# Tuning a nanobody against a POP5-like protein

The target is ribonuclease P/MRP protein subunit POP5-like, from Pectinidae.

Target sequence: MVRFKNRYLVCEVVYTESRKKIAPFSEYELYKCIRDAVIKSYGDYGFGVLKSSLSVKHWNSATSIVLIRAKRGAHTMVQSALTFVKKISNNDAFFNTLHIGGTIRSCYKFLVRHHQQQLPGLLRECKTDGERNAVRAAILSCNNAMKNEVDGRDLPKKRSSEAKT

Starting nanobody, numbered sequentially rather than by an antibody scheme: QVQLVETGGGLVQAGGSLRLSCAASGSTSNIFGMGWFRQAPGKEREFVATILFSNDDTYYADSVKGRFTISRDNGKNMVYLQMHSLKPEDTAIYYCAAIVSDPDNPNRLTPYWGQGTQVTVSS

Structure prediction before any mutation:
């Protein structure tokens, strides 16, 4: 029986500033926002409980999907602190937590289903074939990036050396 | 659907003590945690203390650690902030906050705020 030491939050970053399809946030800006949100709700000591376990494992600016890792138990500080976020780097934005998983594989399975459910609405909002192709490419890239994280983690002996890189 | 009412604010001299109370009512069966924030004139609202309902873990801002204690009654939706050794810098409106999970989607958390209670510490 496997006890998972980490939790992974799959969040959507929702922003209202721009009509752009690409979210105007870097991975580092997202990390800072999450860190600051935890400090604003739990203090420096509360952030210290997370320490190096808090990281942004993946960020896709085209799909606005972020994968956040946190130590099991302490991940609830992240989950709750994010509810108070109203701005990211001076842009009106907030986080919507879609899934919490014990493995990246669980998050990948969720993400594939989530994108299947969202795709018709996303394509309906597109005005050109170029935009529709961009949406499909972004979803495929986002799913594949998450799949590569799963494969790197679950590889046999040969694959485990690749996961260290 | 959660309402928060703070009580216990007032005027106190430096070095004095106050106890703030926050009563939660309404749809309170799924409270994830409660806490206190404060806002002094011309400043941003700042974190003071938080208590998680799952395990009663507590967290404090550095500026109040050792002077303030957050607590709650087990099984009740009452949260307290015991304040000792009050300083003029503690003067602010103190807000109670609660984070409530959606029973149909536990990943969805919603914050609720009280109206605030004034604490004034004179020198």
């Amino acid at each position: 029986m496997v006890r998972f030491k980490n939790r992974y939050l799959v969040c959507e970053v929702v922003y209202t500033e721009s009509r752009k399809k690409i979210a105007p946030f870097s991975e580092y800006e997202l990390y800072k926002c999450i860190r600051d949100a935890v400090i604003k709700s739990y203090g420096d000591y509360g952030f210290g409980v997370l320490k190096s376990s808090l990281s942004v494992k993946h960020w896709n600016s085209a799909t606005s999907i972020v994968l956040i890792r946190a130590k099991r138990g302490a991940h609830t500080m992240v989950q709750s602190a994010l509810t108070f976020v109203k701005k990211i780097s001076n842009n009106d934005a907030f986080f919507n937590t879609l899934h919490i998983g014990g493995t990246i594989r669980s998050c990948y399975k969720f993400l594939v289903r989530h994108h299947q459910q969202q795709l018709p609405g996303l394509l309906r909002e597109c005005k050109t074939d170029g935009e529709r192709n961009a949406v499909r490419a972004a979803i495929l890239s986002c799913n594949n990036a998450m799949k590569n994280e799963v494969d790197g983690r679950d590889l046999p002996k040969k694959r485990s050396s690749e996961a260290k890189t | 659907q959660v309402q928060l009412v703070e009580t216990g604010g007032g005027l106190v001299q430096a070095g004095g003590s106050l106890r703030l109370s926050c009563a939660a009512s309404g749809s309170t069966s799924n409270i994830f945690g409660m806490g206190w924030f404060r806002q002094a004139p011309g400043k941003e609202r700042e974190f003071v203390a938080t208590i998680l309902f799952s395990n009663d873990d507590t967290y404090y801002a550095d500026s109040v650690k050792g002077r303030f204690t957050i607590s709650r009654d087990n099984g009740k939706n009452m949260v307290y902030l015991q304040m000792h050794s009050l300083k003029p810098e503690d003067t602010a409106i103190y807000y109670c906050a609660a984070i409530v999970s959606d029973p149909d989607n536990p990943n969805r958390l919603t914050p609720y705020w009280g109206q605030g209670t004034q604490v004034t510490v004179s020198s």

Every structure and outcome here is a computed prediction, not a laboratory measurement.

1. Q: The binder's F32, in CDR1, rests against target T76 and S80. What does F32Y do to binding? A: Predicted binding becomes much weaker, so the starting design remains the current lead. The tyrosine hydrogen-bonds to T76 but leaves S80. Binder N107 gains a backbone hydrogen bond to target Q79, while binder L109 loses target T83. In this setting, accommodating the hydroxyl may cost more in packing than the new bonds return.

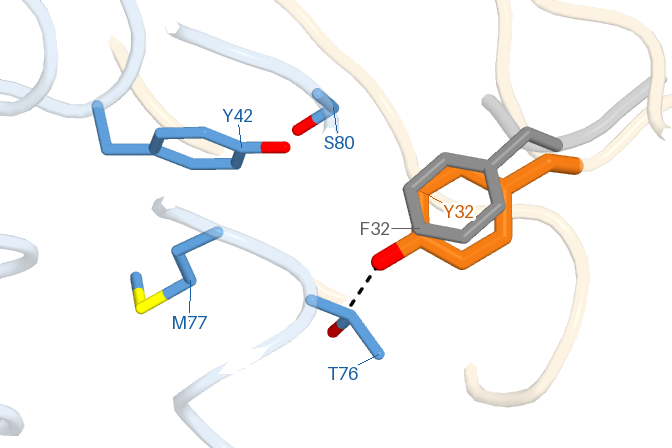
F32Y beside target Y42, T76, M77 and S80, with the old side chain gray, the new one orange and target residues blue. Only one of the repeated predictions is pictured each time, with dashes for its possible hydrogen bonds; a bond that most other predictions lack is treated as absent in the text.

2. Q: In CDR3, I99 touches S80 and F84 on a target helix. Does I99V strengthen binding? A: Yes, predicted binding improves, and this becomes the current lead. Valine keeps both partners with one carbon fewer. The contacts don't explain the gain, though a smaller hydrophobic group may fit more comfortably.

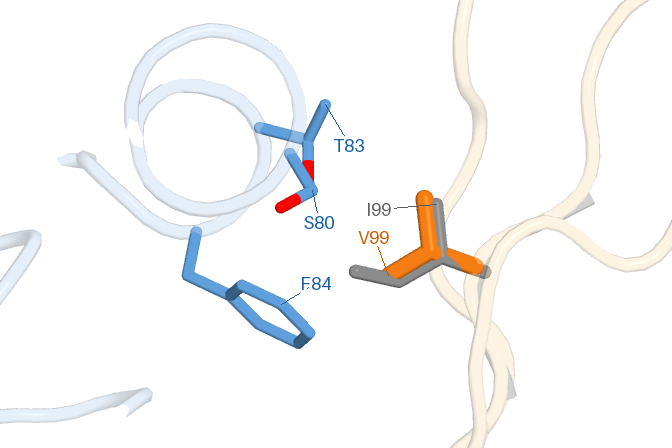
I99V with target S80, T83 and F84.

3. Q: Y59, in CDR2, lies against target Y42, Y45, G46 and M77. Would Y59I tighten the binder's grip? A: No, the modelled grip is far weaker. Isoleucine reaches only Y42 and M77, and the losses spread: binder F47 leaves target K40, binder L52 leaves Y42, and binder T50 loses its hydrogen bond to the backbone of target S41. The broad ring probably helps seat its neighbours as well as covering its own patch.

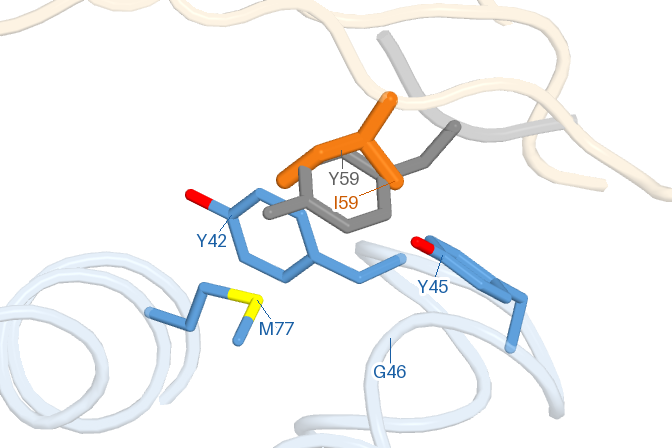
Y59I with target Y42, Y45, G46 and M77.

4. Q: G33, in CDR1, makes no lasting contact with the target. Is G33V tolerated without loss of affinity? A: Yes, and predicted affinity even improves, so G33V joins I99V in the current lead. Valine reaches target Y42. It likely supplies hydrophobic surface beside that ring, where glycine has no side chain to offer.

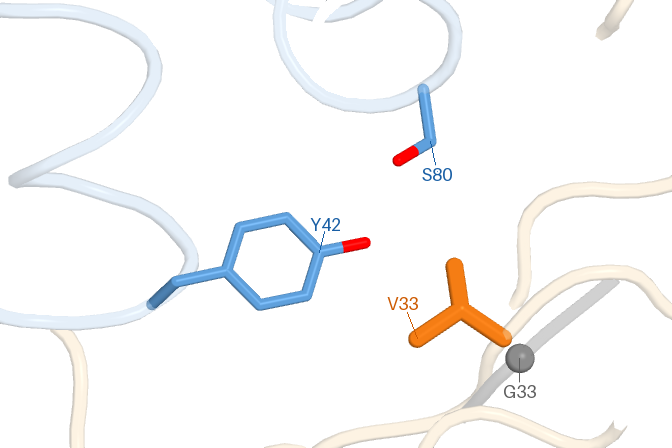
G33V with target Y42 and S80.

5. Q: In CDR2, T50 hydrogen-bonds to the target's S41 backbone and touches Y42, while Y59 covers the patch around target Y45. In CDR3, V99 meets target S80 and F84, and P106 grazes target Q79. Would I regret ordering T50N+Y59L+V99S+P106Q? A: Probably, as predicted binding is far worse. The binder cannot be placed reliably, so there are no new contacts to read. Losing the ring at 59 may contribute, but no mutation can be singled out.

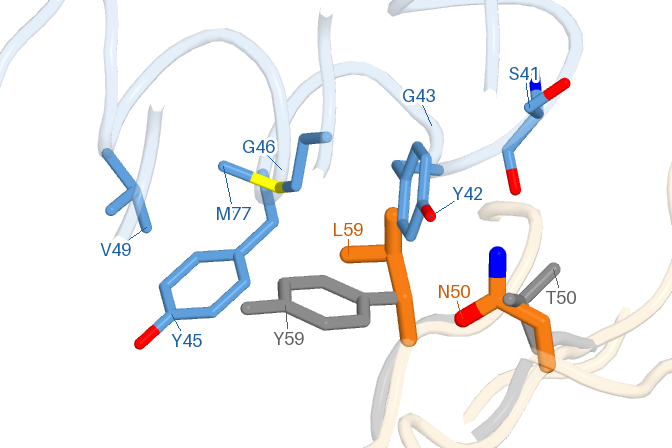
Y59L and T50N laid onto the earlier design's pose, with target S41, Y42, G43, Y45, G46, V49 and M77.

6. Q: L109, in CDR3, sits against target Q79, S80 and T83. With L109F, would the complex be more or less stable? A: Less stable, by prediction, and the current lead stands. Phenylalanine keeps Q79 and S80 but drops T83. The rigid ring may fit awkwardly in this version of the loop, though the contacts alone don't establish the cause.

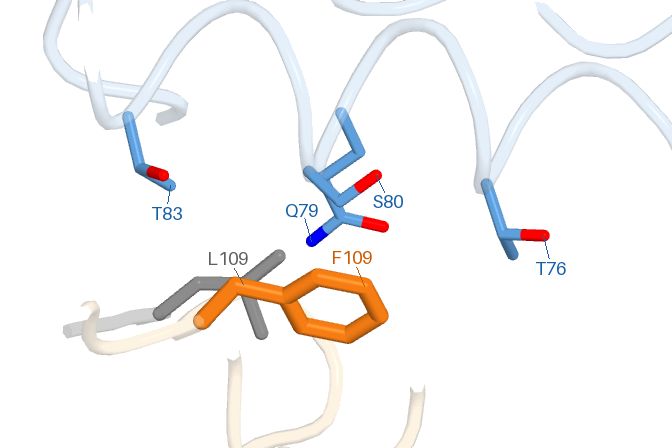
L109F with target T76, Q79, S80 and T83.

7. Q: Binder V99 contacts target S80 and F84. What consequence does V99D have for binding? A: Binding is predicted to weaken, so valine stays. Aspartate keeps both partners and adds a hydrogen bond to target T83, while binder V33 loses target Y42. Stripping water from a charged group beside the F84 ring probably costs more than that bond repays.

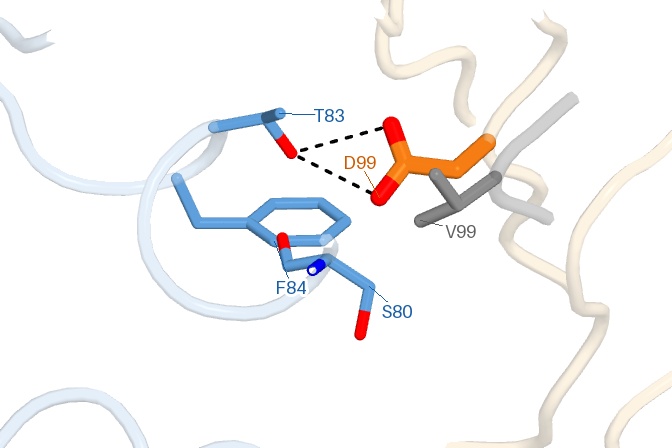
V99D with target S80, T83 and F84.

8. Q: Binder V33 and L52 both lean on target Y42, binder V99 meets target S80 and F84, and binder P106 skims target Q79. Does V33I+L52M+V99Y+P106S strengthen binding? A: No, computed binding gets much weaker. No dependable bound arrangement emerges. Larger side chains at 33 and 99 could crowd the interface, but their effects can't be separated from the rest.

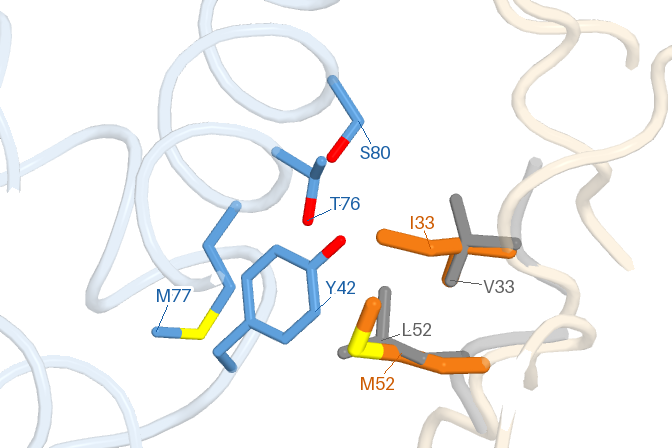
L52M and V33I laid onto the earlier design's pose, with target Y42, T76, M77 and S80.

9. Q: Binder L109 spans target Q79, S80 and T83. Would L109N strengthen the grip? A: No, predicted binding stays roughly where it is, and the current lead keeps leucine. Asparagine gives up S80 and T83 but hydrogen-bonds to Q79, and binder N107 picks up target H99. These gains may offset the lost packing, which suggests that reaching T83 from here is not essential.

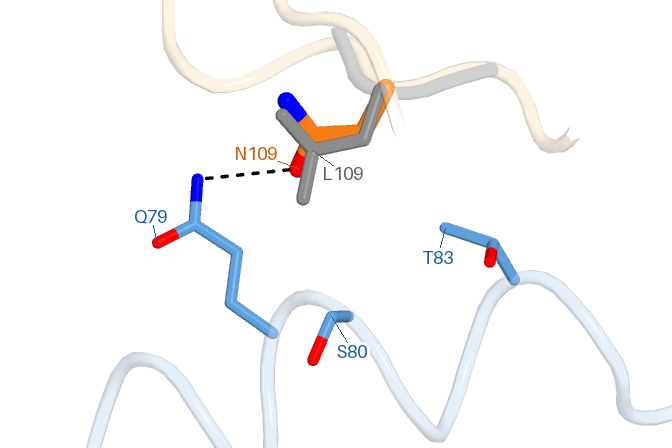
L109N with target Q79, S80 and T83.

10. Q: In the current lead, F32 touches target T76, Q79 and S80, and V99 touches target S80 and F84. CDR2 residues F53 and N55 have no consistent partner. Is F32Y+F53W+N55L+V99I tolerated without loss of affinity? A: No, predicted affinity falls sharply. Y32 hydrogen-bonds to Q79 but leaves S80, and binder V33 loses target Y42. W53 and L55 find no steady partner either, and I99 keeps valine's contacts. Earlier trials make F32Y and the return to isoleucine plausible causes, though neither is isolated here.

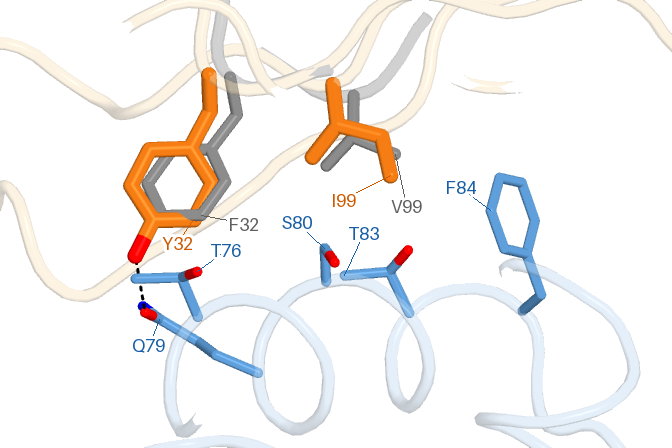
F32Y and V99I with target T76, Q79, S80, T83 and F84.

11. Q: P106, in CDR3, only brushes target Q79. Is P106E something I'd regret ordering? A: Not really, since predicted binding is about the same, and the current lead stands. Glutamate makes equally faint contact with Q79. The position probably lies far enough toward the edge for a charge to stay in water.

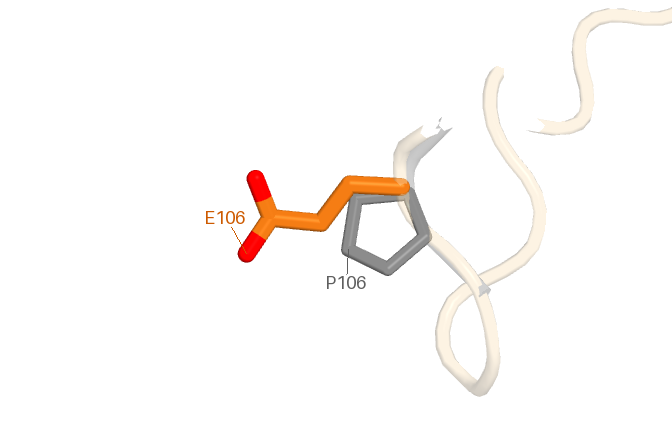
P106E, with no target residue close enough to be drawn.

12. Q: Binder Y59 covers target Y42, Y45, G46 and M77. In CDR3, V99 meets target S80 and F84, N107 meets target I100, and P111 meets target T83 and F84. Would Y59L+V99H+N107V+P111H make the complex more or less stable? A: Far less stable, according to the prediction. The binder has no trustworthy placement. Removing the ring at 59 and putting polar histidines beside F84 could both hurt, but the blame can't be divided.

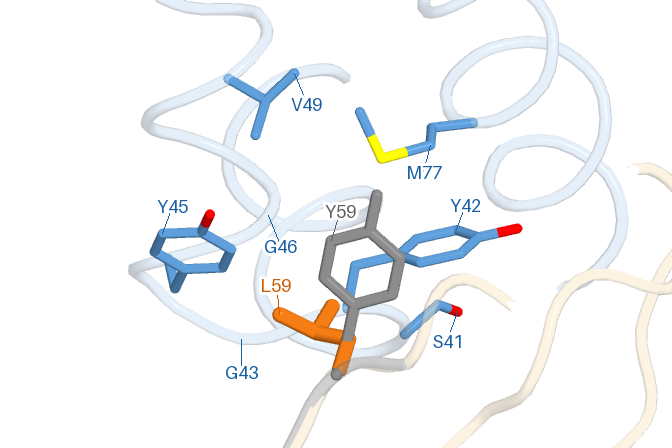
Y59L laid onto the earlier design's pose, with target S41, Y42, G43, Y45, G46, V49 and M77.

13. Q: In CDR1, N30 has no stable contact and F32 touches target T76, Q79 and S80. In CDR3, N107 touches target I100, and L109 touches target Q79, S80 and T83. What does N30G+F32Y+N107I+L109F do to binding? A: Predicted binding becomes stronger, and all four mutations enter the current lead. Y32 hydrogen-bonds to T76 and to the backbones of target T76 and M77, this time keeping S80. I107 lies against target strand residues H99 and I100 and makes a backbone hydrogen bond to Q79. F109 touches Q79 and S80, while G30 has no regular partner. Binder A97 gains target F84, and binder T50 slips off target Y42. F32Y and L109F each hurt alone, so context seems to matter. A flexible glycine or the added strand contact may let the loops settle differently, but no single mutation can take the credit.

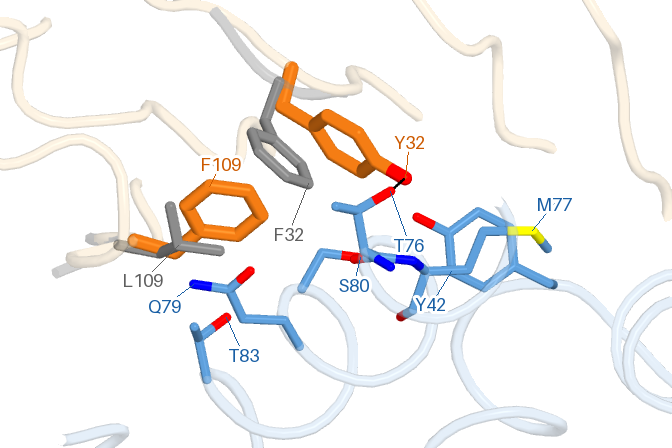
F32Y and L109F with target Y42, T76, M77, Q79, S80 and T83.

14. Q: Binder I107 contacts target H99 and I100, with a backbone hydrogen bond to Q79. Does I107V strengthen binding? A: No, predicted binding stays about the same, and isoleucine is kept. Valine loses H99 but retains I100 and the hydrogen bond, suggesting that the H99 contact adds little.

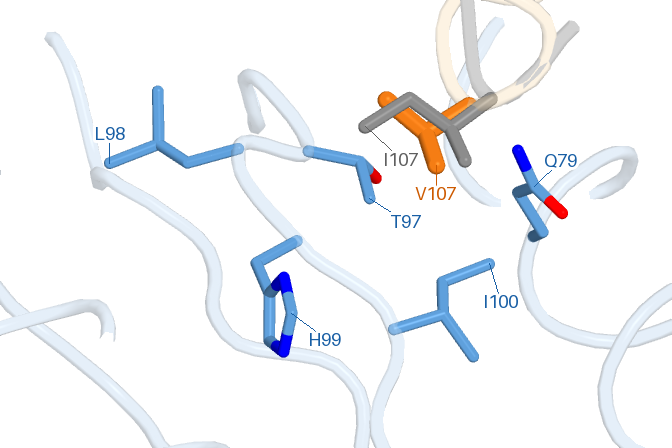
I107V with target Q79, T97, L98, H99 and I100.

15. Q: In CDR1, Y32 engages target T76, M77 and S80, and V33 touches target Y42. In CDR3, V99 meets target S80 and F84, and F109 meets target Q79 and S80. Would Y32L+V33H+V99L+F109S strengthen the grip? A: No, the modelled grip weakens greatly. The binder adopts a different pose, in which L32 has no settled contact and H33 hydrogen-bonds to target Y45. L99 moves to target Y42, Y45 and M77, and S109 just grazes Y42. Changing so many contact residues together probably removes what favors the earlier orientation.

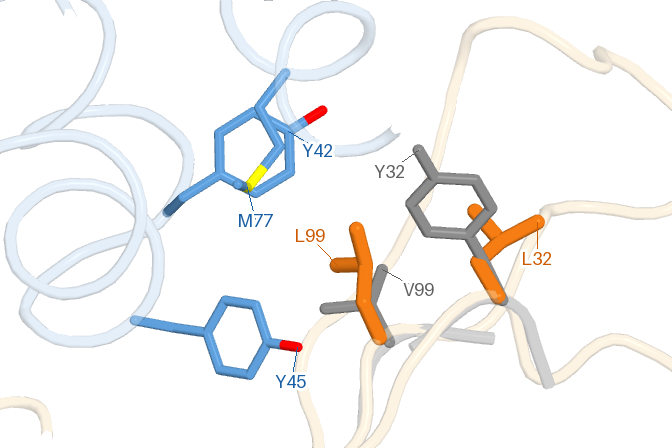
V99L and Y32L, with the old binder laid onto the new pose beside target Y42, Y45 and M77.

16. Q: Binder P106 still makes only glancing contact with target Q79. Is P106N tolerated without loss of affinity? A: Yes, predicted affinity is essentially unchanged, and the current lead stands. Asparagine hardly reaches Q79 either, which again suggests a peripheral position.

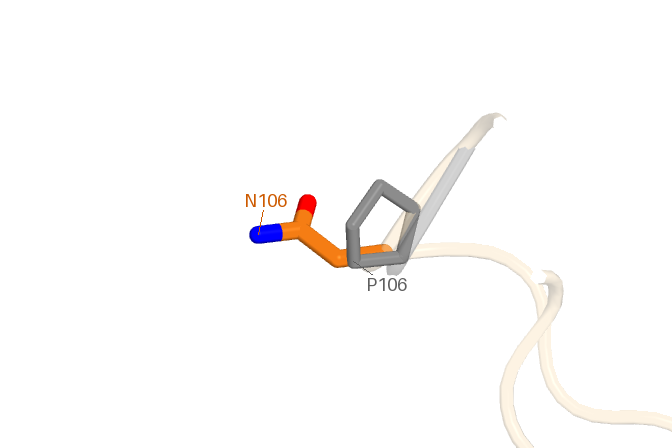
P106N, with no target residue near enough to be drawn.

The best design overall carries N30G+F32Y+G33V+I99V+N107I+L109F. It is predicted to bind far better than the start, with a confidently modelled interface.

Final sequence: QVQLVETGGGLVQAGGSLRLSCAASGSTSGIYVMGWFRQAPGKEREFVATILFSNDDTYYADSVKGRFTISRDNGKNMVYLQMHSLKPEDTAIYYCAAVVSDPDNPIRFTPYWGQGTQVTVSS

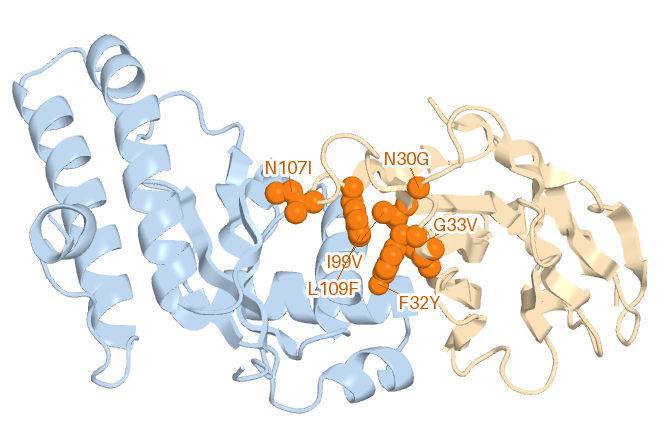
The final complex, with the target pale blue, the binder pale orange and side chains that differ from the start as orange spheres.

What this target wants, according to the predictions, is mostly hydrophobic and aromatic cover on two helical patches. Around target Y42, they favor tyrosine at binder position 59 and valine over glycine at 33. Binder F47, L52 and the T50 hydrogen bond complete that patch, though none is tested alone. Around target S80 and F84, they favor a compact, nonpolar valine at binder 99, with binder A97, P111 and W113 also meeting F84.

Binder Y32, I107 and F109 are favored as a set with G30, giving hydrogen bonds to the target's T76 helix and hydrophobic contact with its I100 strand. Valine serves about as well at 107, and 106 accepts glutamate or asparagine.

The predictions argue against an aliphatic residue at 59, a negative charge or extra bulk at 99, and F32Y or L109F introduced alone. They also caution against judging a mutation by its new hydrogen bonds without checking what packing is lost around them.